Researcher: The target is the C-terminal domain-containing VgrG3-like type VI secretion spike protein of Noviherbaspirillum sp. Root189: MSYGSYQLASRKGSVAKFLAGEGAKWAYEFKGLDPTVAGGQFTKKWKEIAARSPIEFDDAQHQFIQRTHYAPVIAAVKKRTGLELSEHSNAVKDVVWSTAVQHGGAQHIIAAGVRSVSLKASDPQFDHALINAIYRSRSNYVAGLKNMSPVRKNREIARYRKERMDALKALNGD

The starting nanobody is: QVQLVESGGGLVQAGGSLRLSCAASGSTISLYRTGWYRQAPGKQRELVAAIAGGSPPTYADSVKGRFTLSRDNAKNTVYLQMNSLKPEDTAVYYCNVRSDGSYWGQGTQVTVSS

Predicted structure:
Amino acid sequence: MSYGSYQLASRKGSVAKFLAGEGAKWAYEFKGLDPTVAGGQFTKKWKEIAARSPIEFDDAQHQFIQRTHYAPVIAAVKKRTGLELSEHSNAVKDVVWSTAVQHGGAQHIIAAGVRSVSLKASDPQFDHALINAIYRSRSNYVAGLKNMSPVRKNREIARYRKERMDALKALNGD
Amino acid sequence: QVQLVESGGGLVQAGGSLRLSCAASGSTISLYRTGWYRQAPGKQRELVAAIAGGSPPTYADSVKGRFTLSRDNAKNTVYLQMNSLKPEDTAVYYCNVRSDGSYWGQGTQVTVSS
Repeated sequence: MSYGSYQLASRKGSVAKFLAGEGAKWAYEFKGLDPTVAGGQFTKKWKEIAARSPIEFDDAQHQFIQRTHYAPVIAAVKKRTGLELSEHSNAVKDVVWSTAVQHGGAQHIIAAGVRSVSLKASDPQFDHALINAIYRSRSNYVAGLKNMSPVRKNREIARYRKERMDALKALNGD
Repeated sequence: QVQLVESGGGLVQAGGSLRLSCAASGSTISLYRTGWYRQAPGKQRELVAAIAGGSPPTYADSVKGRFTLSRDNAKNTVYLQMNSLKPEDTAVYYCNVRSDGSYWGQGTQVTVSS
């Protein structure tokens, strides 16, 4: 069962981690409720809180994803490659965010992209090349997944082509 | 720095239509959760519609079937098409992007007369 704006998976403990962290102020309201039951009392409470505190509850979920997905990926890529992604263009950071939110192994996907760029990080063309490399790496990763249907793979790869174009346009200031 | 500018609000009679626009700069909004909230006088800001990644938009129950969220990614712009407007839709409508932080536009007033 997945919950909220970022599809927090109850079976992976993401919901419990959220309620232990950024969601702590609401955690008591969920006490004794089973997040693994579809359409149960946990789901009803989640929807009630989302309706009652829509901005604060959405902000808490976003902060949780920043802390658990985005920030660790930035740190892991720096450790693996030496590249400090947070100092690069907004377009690069936007692509890193999209990758981090979707993929549990995002640090590997992005690091592979970084390693495939032959330009120095200071090169004016580096961020353009990096965006292309990351999306190539994402497409290769998805193409190789054993548990994803061919129809879904094609849909995801088409999405990545569009996102790549959007990010490159933002990089160029259009 | 992320900037959001809403437009398209105004006065309209019940049953009428409006189209709101939110033009963004400083962020590739197609890669983030983007949406519309509204705030009526004396009430807290509530979610109207949102979209993230490749997923279909989601809508508040009160607007489902009447409002349509769409994007023009080439213009880095999100739209809210509002049809069959009711007096209870009267509010300031805000665009929101959740990127490196939570960013809001200045809002655009929608007033639906009976």

Where do they meet?

Modeller: At a mostly helical site. The binder's CDR1 lies against target Asp94, Trp97, Glu163 and Asp166, CDR3 meets target Asp58, Asp59, His62 and Gln66, and the framework covers target Ile55. Numbering is sequential along each chain, not by antibody convention. These structures and binding effects, however plausible, are computed rather than measured. Each mutant is compared with the parent, the best design so far.

Researcher: What comes of changing the binder's Ser99 to Gly and Asp100 to Pro?

Modeller: The mutant ranks higher and becomes the parent. Backbone hydrogen bonds to target His62 and Gln66 persist, while the proline adds packing against target Tyr70, Lys93, Asp94 and Trp97. Its nonpolar ring plausibly suits those aromatics, though neither swap is isolated.

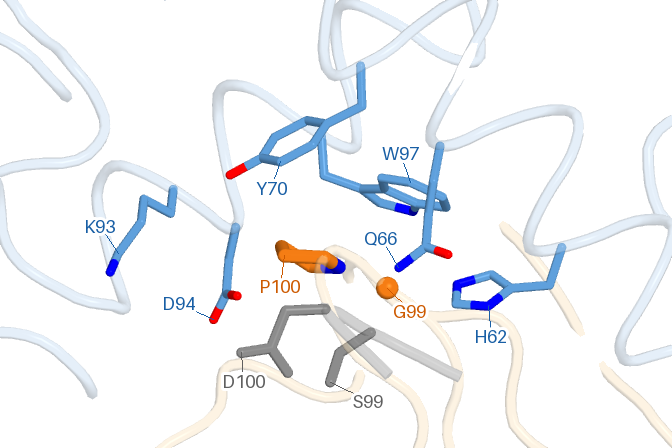
Ser99 to Gly and Asp100 to Pro near target His62, Tyr70 and Trp97, with old side chains gray, new ones orange and target residues blue. Here and below, any dashes link polar atoms that lie close in one sampled model; only those that persist from model to model count as bonds in the text.

Researcher: And Leu31 to Ile with Gly99 to Ser?

Modeller: Computed binding goes down. Residue 31 trades target Val95 for Trp97, and binder Thr28 loses a hydrogen bond and packing with target Asp94. The serine keeps the backbone bond to target His62.

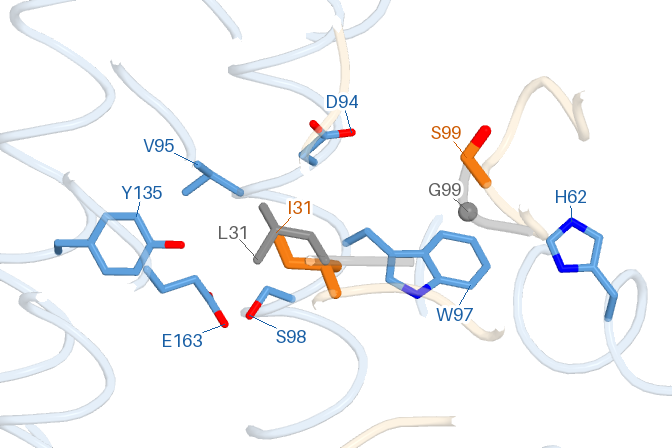
Leu31 to Ile and Gly99 to Ser, with target His62, Val95 and Trp97.

Researcher: Arg33 to Gln with Gly101 to Ala?

Modeller: This ranks far lower. Glutamine still hydrogen-bonds to target Ser5 but cannot replace the parent's salt bridge to target Asp58. Binder residue 101 stays peripheral, so the lost charge is the likelier cause.

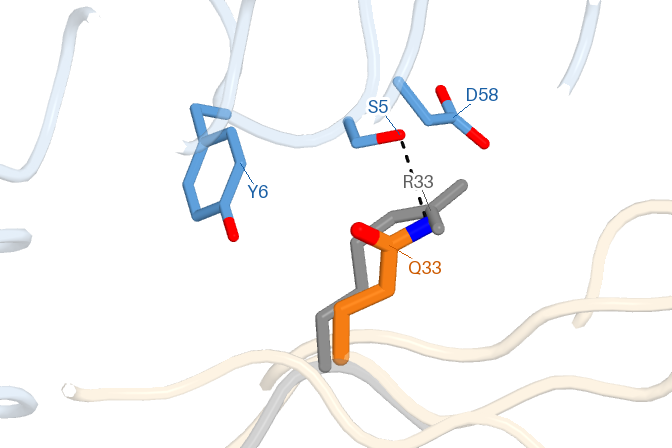
Arg33 to Gln beside target Ser5, Tyr6 and Asp58.

Researcher: What about Leu31 to Ile alone?

Modeller: It is predicted to impair binding greatly. Contact with target Val95 disappears, as does binder Ser30's hydrogen bond to target Asp166. Branching nearer the backbone may fit poorly here. The contacts don't explain why the mutant that also carries Ser99 suffers less.

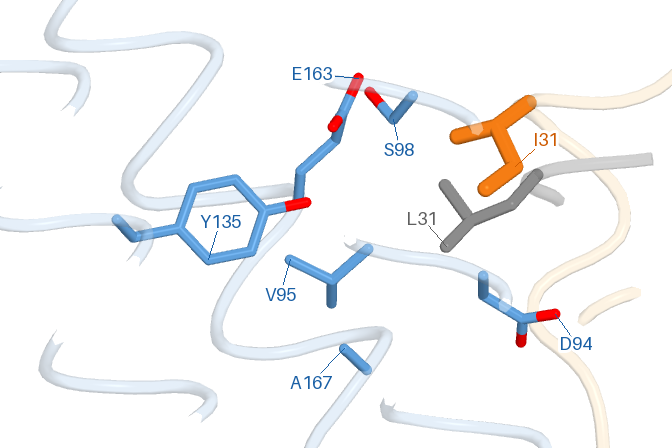
Leu31 to Ile among target Asp94, Val95, Ser98 and Glu163.

Researcher: Gly99 to Arg and Pro100 to Leu?

Modeller: Together they are predicted to destabilize the complex severely. Arginine gains a salt bridge to target Asp94, but leucine loses proline's contact with that residue and its backbone bond to target Gln66. The Gly-Pro pair may hold a useful loop shape.

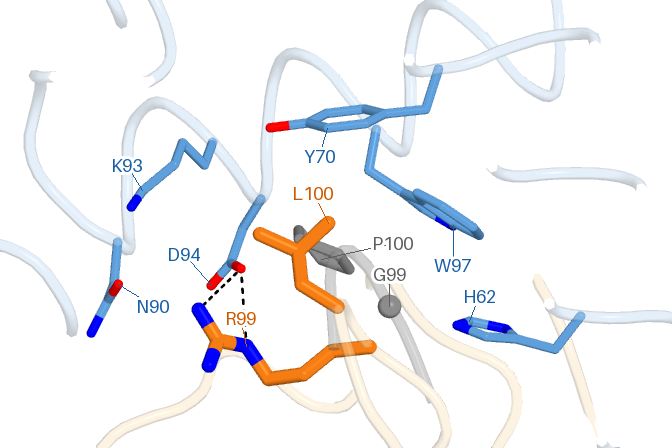
Gly99 to Arg and Pro100 to Leu, with target Tyr70, Asp94 and Trp97.

Researcher: How do Ser27 to Tyr and Gly54 to His fare?

Modeller: Computed binding drops sharply. Tyrosine only grazes the target, as serine does, while histidine gains hydrogen bonds to target Arg159 and Glu163. These contacts leave the drop unexplained.

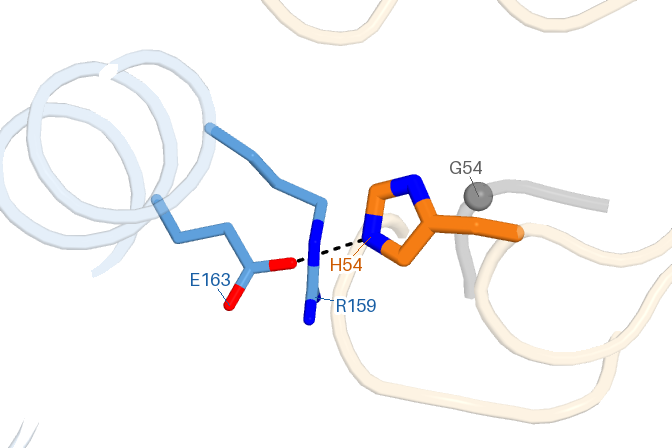
Gly54 to His beside target Arg159 and Glu163.

Researcher: Tyr32 to Phe with Gly101 to Leu?

Modeller: That is predicted to be very harmful. Phenylalanine reaches target Trp97 but lacks the hydroxyl that bonds to target Asp94, and binder Thr28 also loses a bond there. The leucine makes little contact, though either swap could be responsible.

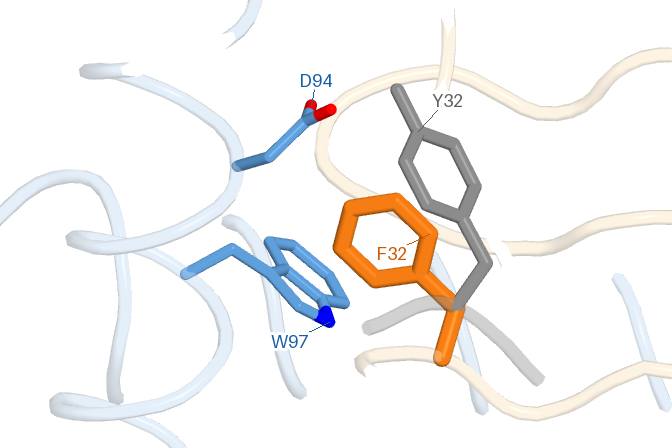
Tyr32 to Phe beside target Asp94 and Trp97.

Researcher: Ser30 to Gln and Arg33 to Thr?

Modeller: The mutant ranks much lower. Glutamine keeps the bond to target Asp166 and adds packing, but short, neutral threonine gives up the bond to target Ser5 and the bridge to Asp58. That again suggests binder Arg33 matters.

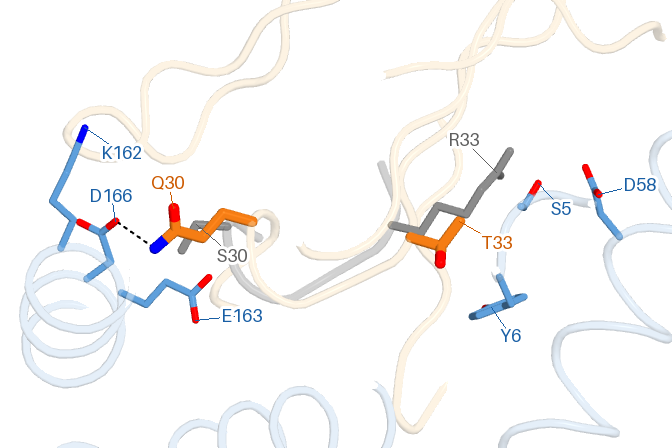
Ser30 to Gln and Arg33 to Thr, with target Ser5, Asp58 and Asp166.

Researcher: Gly26 to Arg with Tyr32 to Leu?

Modeller: This pair is predicted to improve binding and is carried forward. Arginine exchanges a backbone bond to target Asn90 for a salt bridge with Asp94. Leucine loses tyrosine's hydrogen bond but rests against target Asp94 and Trp97. The new charge may compensate for the missing hydroxyl, though credit can't be divided.

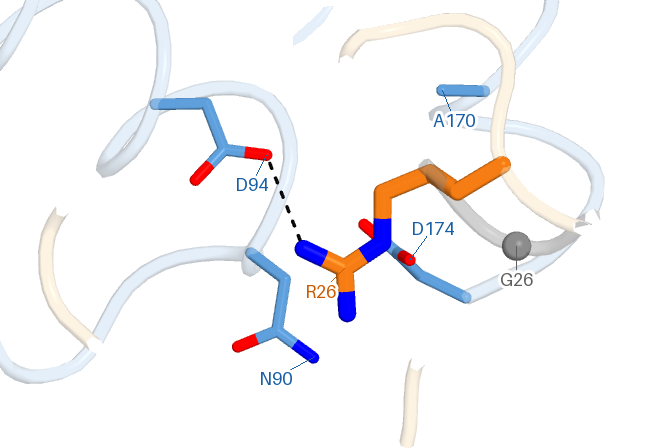
Gly26 to Arg near target Asn90 and Asp94, with the old binder laid onto the new pose.

Researcher: What of Leu31 to Ser and Gly54 to Asp?

Modeller: They rank lower. Small, polar serine abandons leucine's packing against target Asp94 and Val95, and binder Arg26 loses its salt bridge. The new aspartate pairs with target Arg159 but sits near the like-charged Glu156, which may offset that gain.

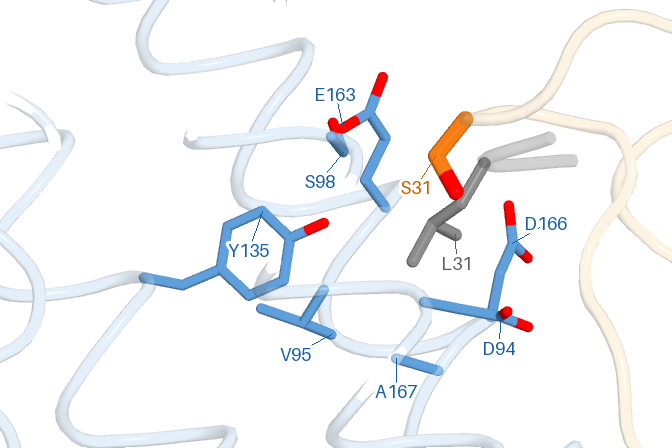
Leu31 to Ser among target Asp94, Val95 and Glu163.

Researcher: Arg98 to His and Gly99 to Leu?

Modeller: Computed binding falls steeply. Salt bridges to target Asp58 and Asp59 give way to hydrogen bonds with target Tyr6 and Asp58, and a mostly neutral histidine probably suits this acidic patch less. Leucine keeps the backbone bond to target His62, but binder Pro100 loses its bond to target Gln66.

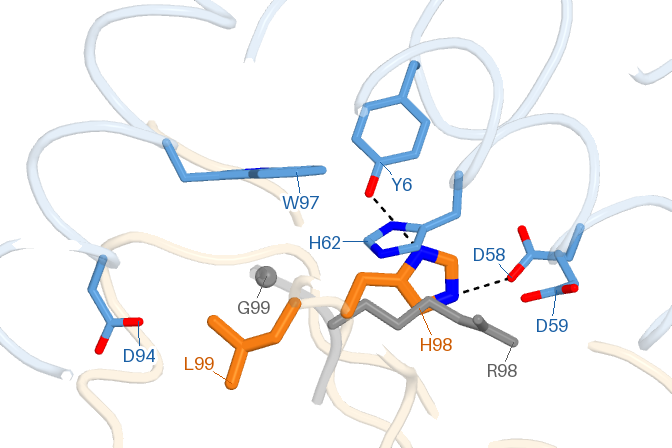
Arg98 to His and Gly99 to Leu, with target Asp58, Asp59 and His62.

Researcher: And Arg98 to Lys?

Modeller: It is predicted to be harmless, ranking about level, so the parent stays. Lysine retains the bridge to target Asp58 and contact with His62, without bridging Asp59. A flexible positive side chain seems sufficient.

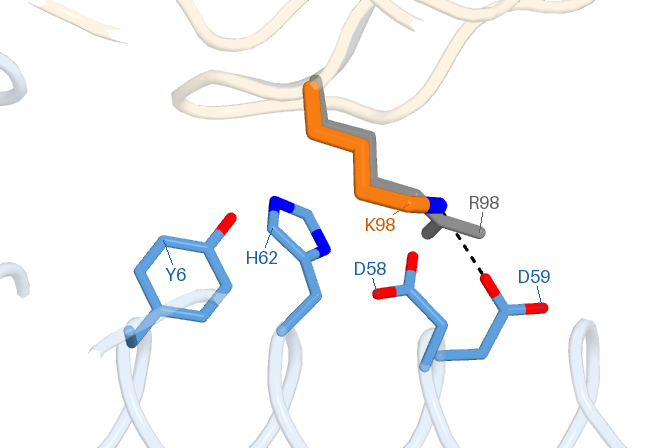
Arg98 to Lys beside target Asp58, Asp59 and His62.

Researcher: Ser27 to Tyr with Leu31 to Val?

Modeller: They are predicted to impair binding. Tyrosine forfeits serine's hydrogen bonds to the backbone of target Asp166 and Ala170, and binder Arg26 loses its bridge. Valine, like isoleucine, misses target Val95, which may contribute.

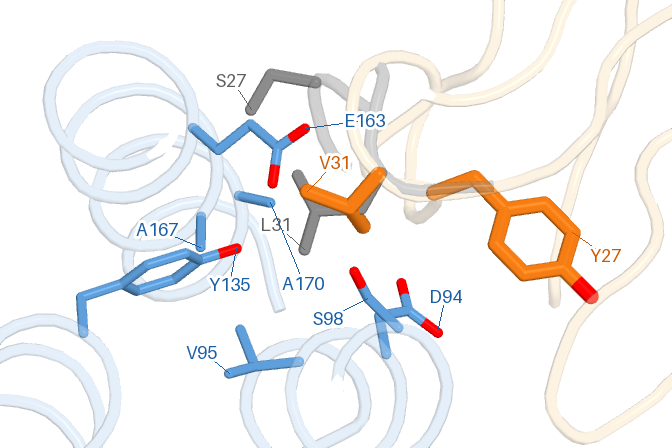
Ser27 to Tyr and Leu31 to Val, with target Asp94, Val95 and Ala170.

Researcher: What does Leu32 to Arg do?

Modeller: It is predicted to destabilize the complex greatly. The arginine forms a salt bridge with target Asp94, but contact with target Trp97 goes, and binder Arg26 loses its own bridge. This spot may accommodate an uncharged side chain more easily.

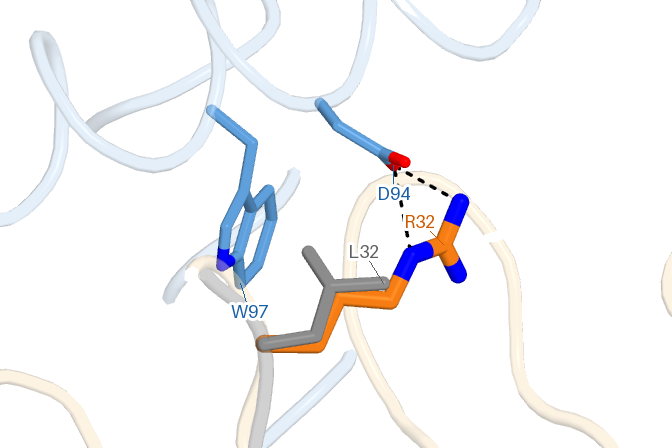
Leu32 to Arg beside target Asp94 and Trp97.

Researcher: And Ser27 to Ala?

Modeller: Computed binding goes up, making this the parent. Serine's bonds to target Asp166 and Ala170 vanish, and alanine merely brushes target Asp94. Binder Arg26 trades its salt bridge for a backbone bond to target Asn90. Binder Thr28 trades its side-chain contacts with target Asp94 for a backbone bond there and packing against Asp166. The loop may settle more comfortably, but the contacts alone don't establish why.

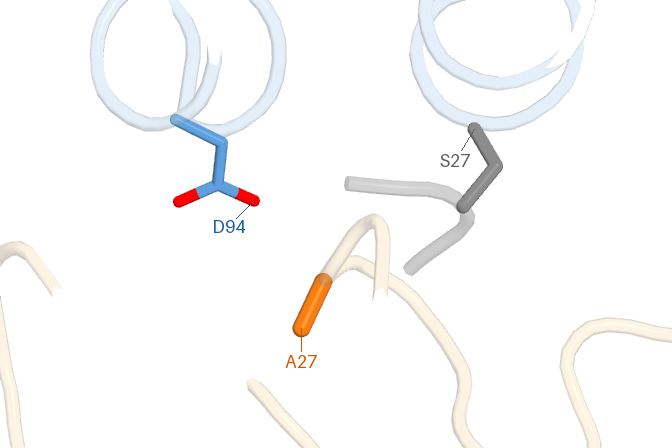
Ser27 to Ala near target Asp94, with the old binder laid onto the new pose.

Researcher: Thr28 to Ile with Gly99 to Ser?

Modeller: This mutant ranks far lower. Both positions keep their backbone bonds, and isoleucine adds contact with target Ala91, Asp94 and Ala170. However, binder Arg26 and Gln44 lose their bonds to target Asn90 and Arg52, respectively. Added bulk may shift the binder.

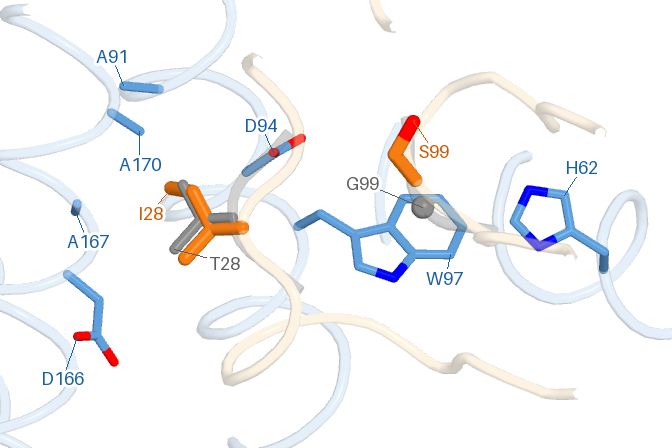
Thr28 to Ile and Gly99 to Ser, with target His62, Ala91, Asp94 and Ala170.

Researcher: Ala27 to Gly and Gly99 to Pro?

Modeller: They are predicted to be very harmful. Binder residue 27 stays marginal. Proline, which has no amide hydrogen and restricts the backbone, loses the bond to target His62, while neighboring Pro100 loses target Gln66 and Lys93. A distorted CDR3 is a plausible cause.

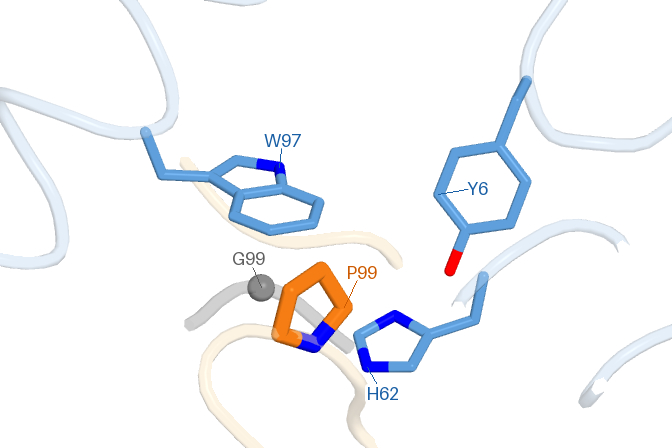
Gly99 to Pro near target Tyr6, His62 and Trp97.

Researcher: Which design comes out best?

Modeller: The one carrying Gly26 to Arg, Ser27 to Ala, Tyr32 to Leu, Ser99 to Gly and Asp100 to Pro. It ranks far higher than the start, with a confidently predicted interface: QVQLVESGGGLVQAGGSLRLSCAASRATISLLRTGWYRQAPGKQRELVAAIAGGSPPTYADSVKGRFTLSRDNAKNTVYLQMNSLKPEDTAVYYCNVRGPGSYWGQGTQVTVSS

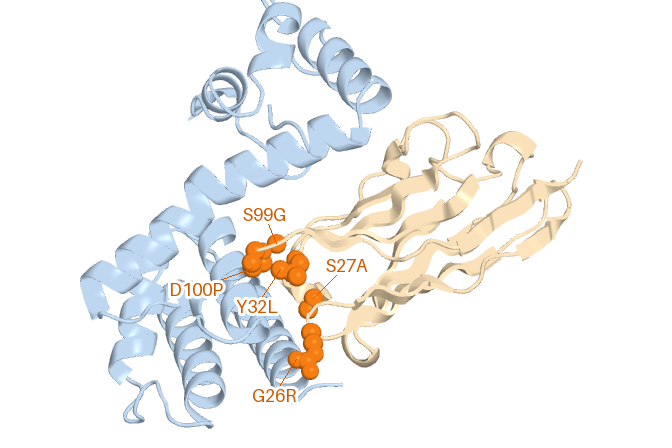
The final complex, target pale blue and binder pale orange, with side chains that differ from the start as orange spheres.

Researcher: So what does this target want from a binder?

Modeller: The predictions favor positive side chains at binder positions 33 and 98, facing the acidic patch of target Asp58 and Asp59, with either arginine or lysine at 98. They favor binder Gly99 and Pro100, whose backbones bond to target His62 and Gln66 while the ring meets Tyr70 and Trp97.

In CDR1, they favor leucine at 31, reaching target Val95, alanine at 27, and Arg26 together with Leu32. Binder Thr28 and Ser30 supply hydrogen bonds to target Asp94 and Asp166. Framework Tyr37, Arg45 and Trp104 cover target Ile55, though no swap tests them.

The clearest things to avoid are isoleucine at 31 and arginine at 32. Paired swaps also argue against shortening 31, removing the charge at 33 or 98, and putting proline or bulky residues at 99. An extra salt bridge or hydrogen bond does not by itself ensure better predicted binding.